Predicted binding effects of mutations in a nanobody against a surface-adhesin protein E-like domain

The target was the surface-adhesin protein E-like domain-containing protein from Betaproteobacteria.

Target sequence: MTRLLRCLPLVLFCHAASAQWEMLGRNEDLRLFVDRGTVQRDGDVATLWQLVDYTSAQWVGAMTVMSVHQRVEYDCAARRTRTVAGAAYSEQMGRGRQVFTEKVANPEWVAIPAGGTGEALWKIACGAQ

Starting nanobody, numbered sequentially along the chain: QVQLVESGGGSVQAGGSLRLSCAASGYIKNILFVAWFRQAPGKGDERVAVISTRDGSTNYADSVKGRFTISQDNAKNTVYLQMNSLKPEDTALYYCASLDLSGLIFEYSNWGQGTQVTVSS

Here is the predicted structure of the unmutated complex.
């Protein structure tokens, strides 16, 4: 009696947290995205992740970069922003190899001009109307 | 605030050499990359060379590869572009810019005013 061996494939479900990137703006050189699910607030400071996605490869030393994640803080009491960290990737939308990662030393607050993508990000981070 | 100032441009015959300097001042500790760009008459900007301030790794445009060398002197906070075997096609305004993570958009900034290079045949 020869029974057919059914090989069940071992399916490993990697439940990687998927970023929910929402495009906020674009030009011929880049697109800017935010992940609203990354917003965290501590008092008057809100933090989120944003992504810059390039239409063409950007040279950075011996490597090229197609996208950059930035962790950005927003001062919700005074319309100010600062980037505190980031990572660059070889493919679009944070894919491929991590080319570099960096923390910003002594990040300084910068005022956010009215009417641009910085103001839109500040409203998202701070929940302001 | 970072300021970049170019120097070392001039006129040279084809086959000659020049060394450009890009001197950095201000809050330079966050600079990750410095790049040289050029703008020839009637053409758009061309990125010619990039250096990492962290590990010194480099990249070059194909048009200059093997002829130009980018380097840095950390004691002087200066990036150099050594240009050898110059051709008339290298005639351009040369300028530098820096790249860091501190801005809202990760893009080249702190553009210098530029230094003219003219290569005659």

Every structure and every binding outcome reported here was computed by a model, and none was measured.

The first design carried three CDR3 mutations, I105L, F106R and E107A. Under these mutations, predicted affinity for the target went down sharply, and the parent sequence was kept. In the parent, binder I105 packed against target L32 and V52. The F106 backbone hydrogen-bonded to Y54 while its ring lay against V68 and F100, and E107 made only slight contact with Y54. The model could not place the mutant with confidence, so no replacement contacts can be described. F106R may have been harmful because it put a positive charge where an aromatic ring had met V68 and F100, but the three mutations were not separated.

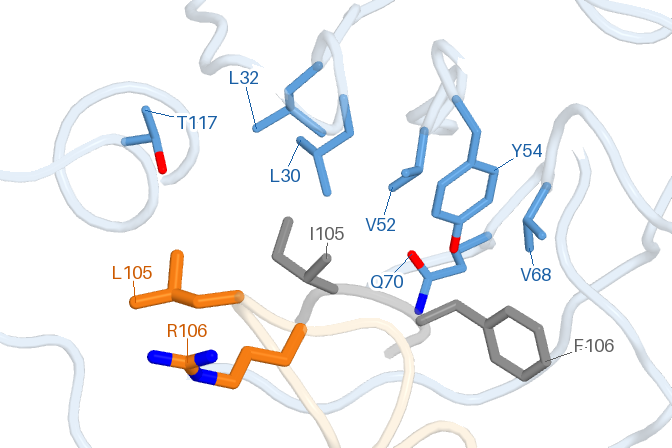
Close-up of I105L and F106R laid onto the parent pose, with the old side chains in gray, the new ones in orange and target residues including L32, V52, Y54 and V68 in blue. The close-ups each come from a single predicted structure, whose polar contacts are dashed; the discussion ignores those that don't recur across predictions.

The next design tested F106W alone. Predicted binding deteriorated greatly versus the parent sequence, which was again kept. F106 had contributed a backbone hydrogen bond to target Y54 and side-chain packing on V68 and F100. Tryptophan is also aromatic and hydrophobic, but no reliable arrangement was predicted for it. Its larger size is a possible reason, which would suggest limited room at this position.

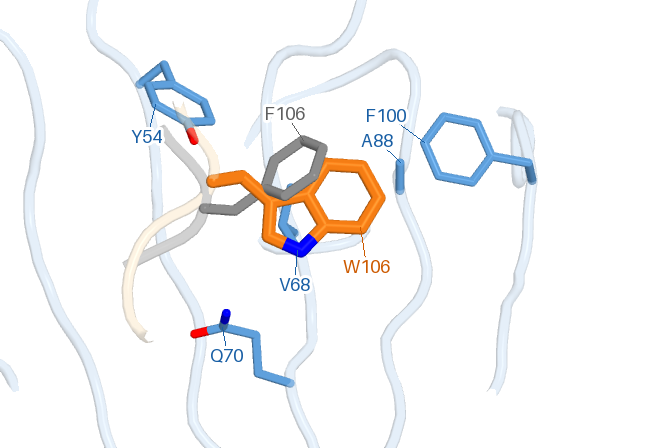
Close-up of F106W, with target residues Y54, V68, Q70, A88 and F100.

A further design combined K29D in CDR1 with L99W and G103L in CDR3. The binder's predicted hold on the target became tighter, and all three mutations were carried forward. K29 had packed on target A105, whereas D29 only grazed A105 and N106. L99 had made slight contact with V60, and W99 packed on Y54, Q58 and V60. The backbone of residue 103 kept its hydrogen bond to T83 but lost the one to Q70. The backbones of L104 and F106 both gained bonds to Q70, and L104 also packed on V72. In exchange, L101 lost its packing on G86 and F106 lost its packing on F100. The broad aromatic surface of W99 probably helped, although the gain belongs to the three mutations together.

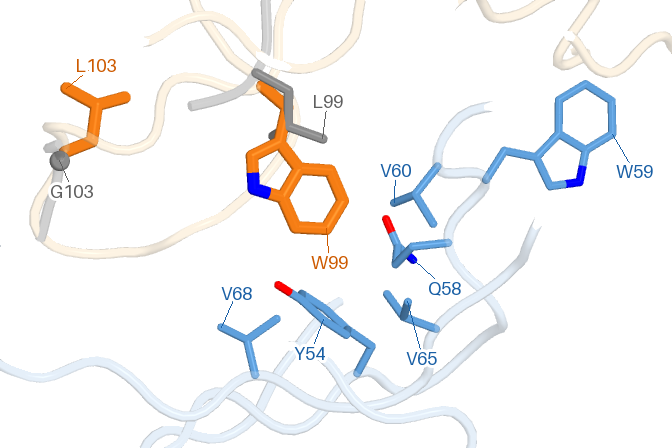
Close-up of L99W and G103L, with target residues Y54, Q58, W59, V60, V65 and V68.

S102Q and Y108S, both in CDR3, were then introduced together. The predicted affinity of this variant was far lower than that of the parent sequence, and neither mutation was retained. S102 had touched target T83 and V104 only lightly, while the Y108 side chain had hydrogen-bonded to the backbone of W59. No dependable pose emerged for the mutant. Serine keeps a hydroxyl group but is much shorter than tyrosine, so Y108S may have lost the reach needed for that bond. The contribution of S102Q remains unknown.

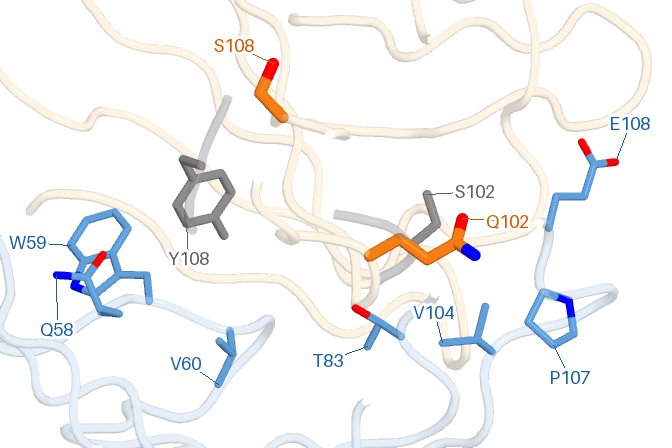
Close-up of S102Q and Y108S laid onto the parent pose, with target residues including W59, T83 and V104.

N59H in CDR2 was tested as a single mutation. The variant probably bound the target much worse, according to the prediction, and N59 was kept. Here the model did return a clear interface. H59 still packed on target W59, as N59 had, and L101 gained packing on V104. However, S57 lost both its side-chain hydrogen bond to the A62 backbone and its packing on A62, and W99 no longer packed on Y54. The bulkier histidine ring may have disturbed the neighboring contacts while preserving its own.

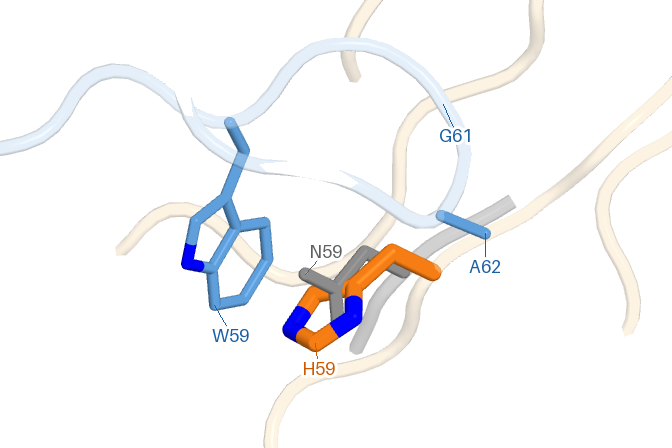
Close-up of N59H, with target residues W59, G61 and A62.

The following design paired N59D in CDR2 with F106M in CDR3. Under these mutations, predicted affinity for the target went up, and both entered the parent sequence. D59 packed on target W59, G61 and A62 and formed a hydrogen bond with W59, where N59 had only packed on W59. M106 kept the backbone hydrogen bonds to Y54 and Q70 and the packing on V68 and Q70, but gave up F106's packing on T83 and G86. Nearby, S102 gained a backbone hydrogen bond to T83 and I105 gained packing on L30, while S57 lost its hydrogen bond to A62. V50 exchanged packing on G61 for V60, and F33 lost its packing on G61. The slimmer, more flexible methionine may have suited the site, but this pair did not show which mutation mattered.

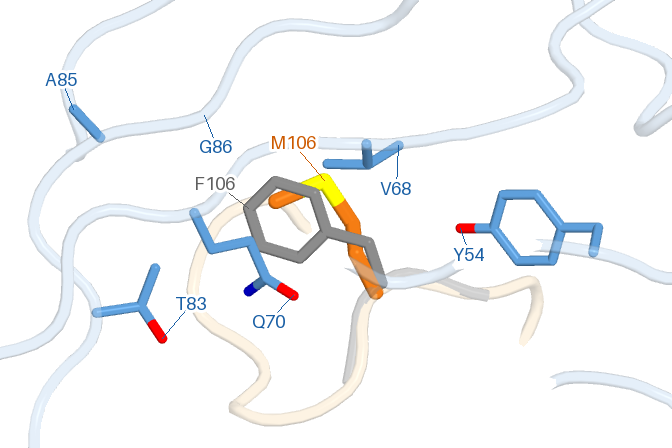
Close-up of F106M, with target residues Y54, V68, Q70, T83, A85 and G86.

Three CDR3 mutations came next: L101Y, M106Y and Y108L. Predicted binding deteriorated severely versus the parent sequence, and all three were dropped. L101 had packed on target E102, K103 and V104, M106 had packed on V68 and Q70, and the Y108 side chain had hydrogen-bonded to the W59 backbone. The mutant's position on the target could not be predicted with confidence. Leucine has no polar side-chain group, so Y108L necessarily removed the last of these bonds. That may have contributed, but the losses cannot be divided among the three.

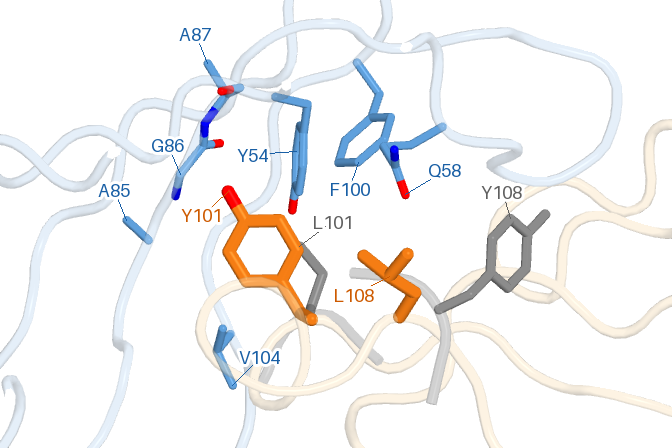
Close-up of L101Y and Y108L, with target residues including Y54, Q58, G86, F100 and V104.

N30K in CDR1 was examined alone. The binder's predicted hold on the target became far looser, and N30 stayed. N30 had packed on target V104 and A105, and its side chain had hydrogen-bonded to the A105 backbone. With lysine, the model found no arrangement it could support. A long, positively charged chain in place of a short, neutral amide may have been a poor fit for this close contact.

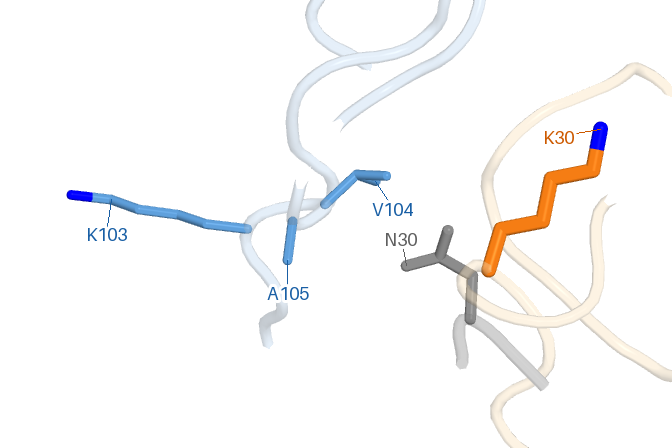
Close-up of N30K, with target residues K103, V104 and A105.

Y27W in CDR1 and V50I in CDR2 were combined in another design. The variant's predicted affinity was much lower than that of the parent sequence, which remained unchanged. The Y27 side chain had hydrogen-bonded to the backbone of target A105 and to N106, while V50 had packed on W59 and V60. The predicted pose was too uncertain to show what replaced these contacts. Tryptophan lacks tyrosine's hydroxyl group, which may have weakened the polar contacts, but the small enlargement at V50I cannot be excluded as a cause.

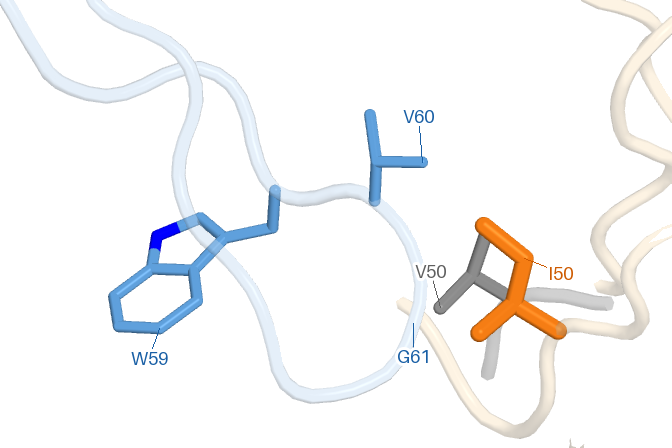
Close-up of V50I, with target residues W59, V60 and G61.

D59N then restored the starting residue at position 59 while leaving M106 in place. This variant probably bound the target better, by the model's estimate, and D59N was carried forward. The aspartate's hydrogen bond to target W59 and its packing on G61 and A62 disappeared, leaving N59 packed on W59. In return, the S57 side chain regained its hydrogen bond to the A62 backbone, and F33 and V50 packed on G61 again, though V50 lost V60. The neutral amide may have been more compatible with these surrounding contacts than the charged carboxylate. The result also implied that N59D had not been what made the earlier pair favorable, which points toward F106M.

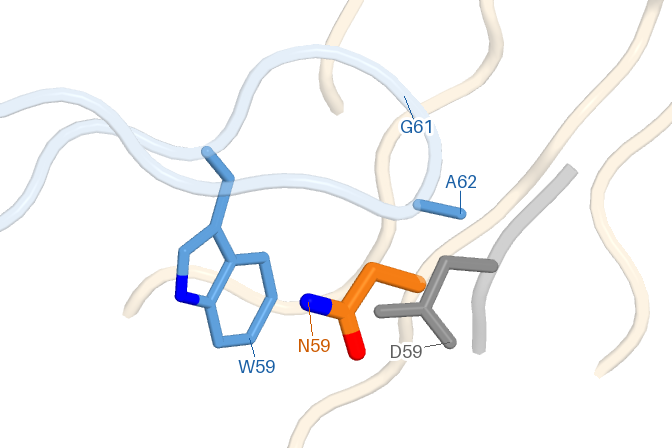
Close-up of D59N, with target residues W59, G61 and A62.

W99I and M106L, both in CDR3, were tested together. Under these mutations, predicted affinity for the target went down markedly, and W99 and M106 were retained. W99 had packed on target Y54, Q58 and V60, and M106 on V68 and Q70. No trustworthy pose was obtained for the double mutant. Isoleucine is hydrophobic but has no aromatic ring, so it may have covered less of the Y54 and V60 surface. The effect of M106L was not isolated.

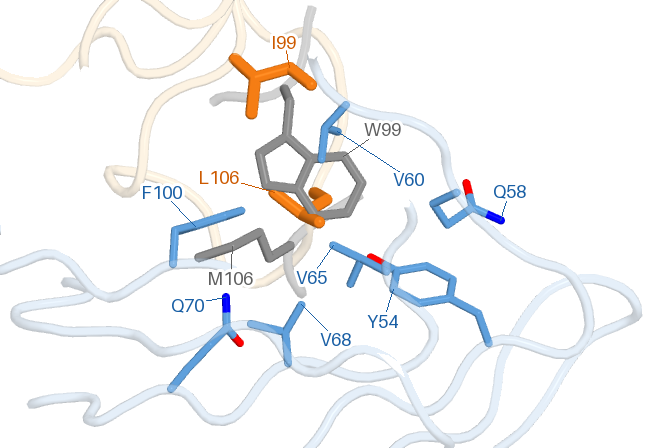
Close-up of W99I and M106L, with target residues including Y54, Q58, V60, V68 and Q70.

The next pair was L32F in CDR1 and S102R in CDR3. Predicted binding fell far below that of the parent sequence, and neither mutation was adopted. L32 had packed on target F100 and E102, and the S102 backbone had hydrogen-bonded to T83. The model did not settle on a reliable interface. Both replacements were larger, and S102R also added a positive charge, so crowding is a possible explanation, although the contacts cannot show at which position.

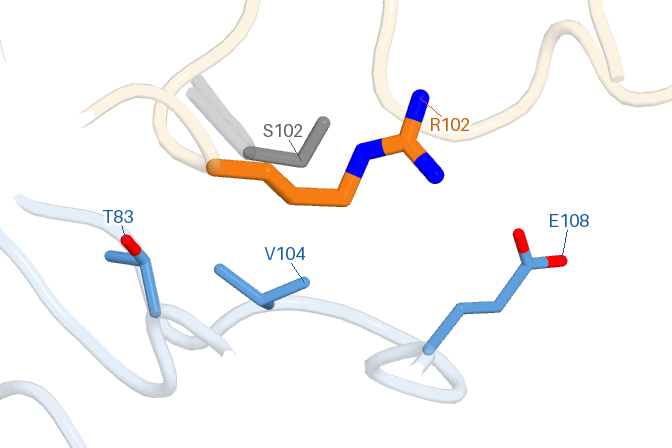
Close-up of S102R, with target residues T83, V104 and E108.

S57Q and N59L in CDR2 were joined with W99Y in CDR3. The binder's predicted hold on the target was far looser, and the parent sequence stood. The S57 side chain had hydrogen-bonded to the backbone of target A62, N59 had packed on W59, and W99 had packed on Y54, Q58 and V60. The mutant could not be positioned confidently. Tyrosine retains an aromatic ring but is smaller than tryptophan, which may have reduced coverage, yet any of the three mutations could have been responsible.

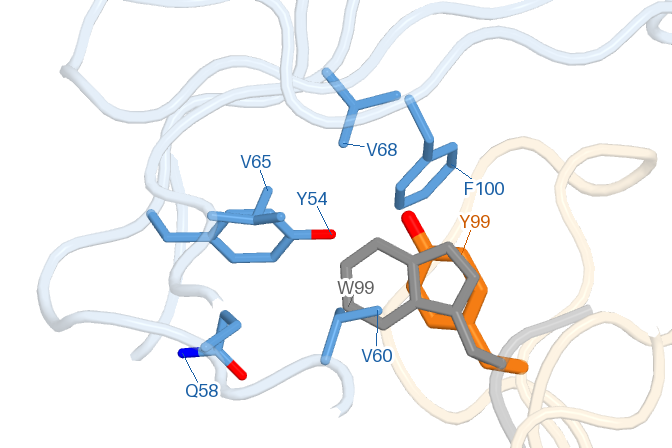
Close-up of W99Y, with target residues including Y54, Q58, V60, V65 and V68.

Another CDR3 design carried L101Y, S102G and Y108W. Its predicted affinity was far lower than that of the parent sequence, and none of the three was kept. The parent contacts at stake were L101 packing on target E102, K103 and V104, the S102 backbone bond to T83, and the Y108 side-chain bond to the W59 backbone. With no confident placement, their fate is unknown. Y108W removed the tyrosine hydroxyl, which may have cost the last bond, but the design did not isolate that effect.

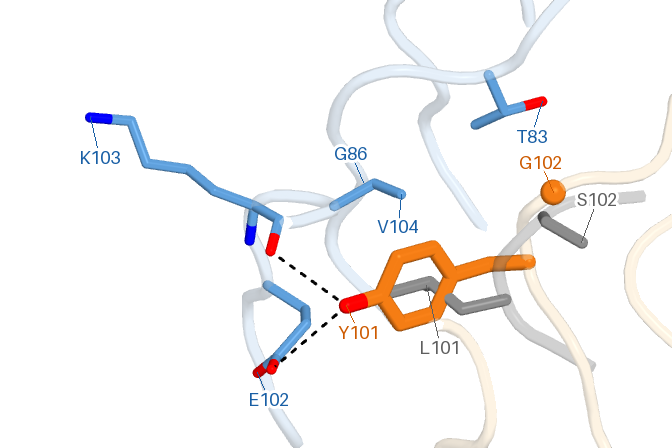
Close-up of L101Y and S102G, with target residues T83, G86, E102, K103 and V104.

S57V, T58K and N59L changed three consecutive CDR2 residues. The variant probably bound the target much worse, as modelled, and the parent sequence was unchanged. S57 had used its side chain to hydrogen-bond to the backbone of target A62, T58 had lightly touched G61 and A62, and N59 had packed on W59. No firm pose was predicted. Valine cannot form the serine side chain's hydrogen bond, a likely disadvantage, but the separate effects of T58K and N59L remain unresolved.

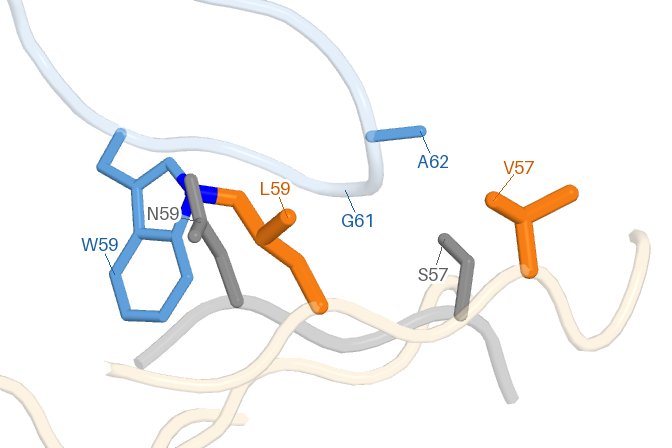
Close-up of S57V and N59L, with target residues W59, G61 and A62.

I51L and R54M, also in CDR2, were tested together. Predicted binding deteriorated greatly versus the parent sequence, and both were rejected. I51 had made only slight contact with target G61, whereas R54 had formed a salt bridge with E102. The mutant's pose was not predicted reliably. Methionine is uncharged and cannot maintain that salt bridge, which may explain much of the loss, although I51L was not tested separately.

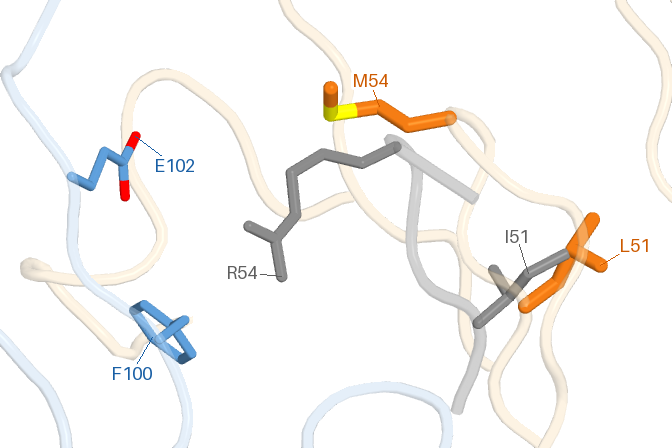
Close-up of I51L and R54M, with target residues F100 and E102.

The best design overall was the one reached with D59N. It differed from the starting nanobody by K29D, L99W, G103L and F106M, and its predicted binding was far better than that of the start.

Final nanobody: QVQLVESGGGSVQAGGSLRLSCAASGYIDNILFVAWFRQAPGKGDERVAVISTRDGSTNYADSVKGRFTISQDNAKNTVYLQMNSLKPEDTALYYCASWDLSLLIMEYSNWGQGTQVTVSS

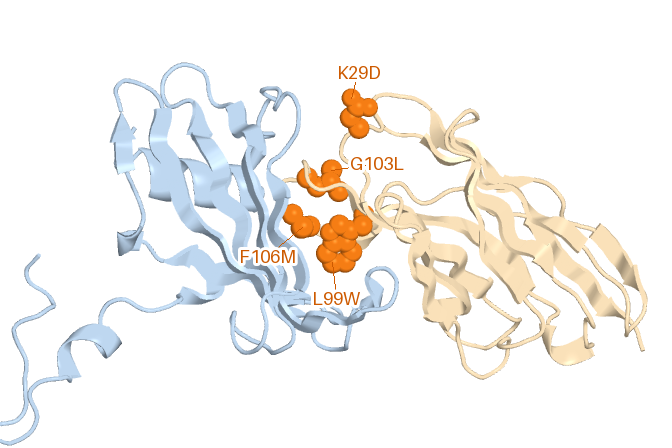
The whole final complex, with the target in pale blue, the binder in pale orange and the side chains that differ from the start as orange spheres.

Taken together, the predictions favor a binder that covers the target's Y54, Q58 and V60 with a broad aromatic side chain, as W99 did; isoleucine and tyrosine there appeared only in failing combinations. At position 106, they favor flexible, uncharged methionine near V68 and Q70. Tryptophan failed there alone, while arginine, tyrosine and leucine failed alongside other mutations. Position 59, against target W59, is best left as asparagine: histidine was much worse alone, aspartate was less favorable than asparagine once M106 was present, and leucine failed only in combinations.

Small polar residues also appear valuable at the edges of the interface. N30 suits the A105 backbone, and lysine there should be avoided. S57 suits the A62 backbone, and Y108 the W59 backbone, though their replacements were never tested alone. R54 is worth keeping to pair with the negative charge of E102, with the same reservation. L32, L101 and S102 are also safer unchanged, since every design that altered them was predicted to bind far worse, always with other mutations present. Finally, CDR3 backbone hydrogen bonds to Y54, Q70 and T83 recur in the best design, so the predictions favor changes that leave the path of that loop intact.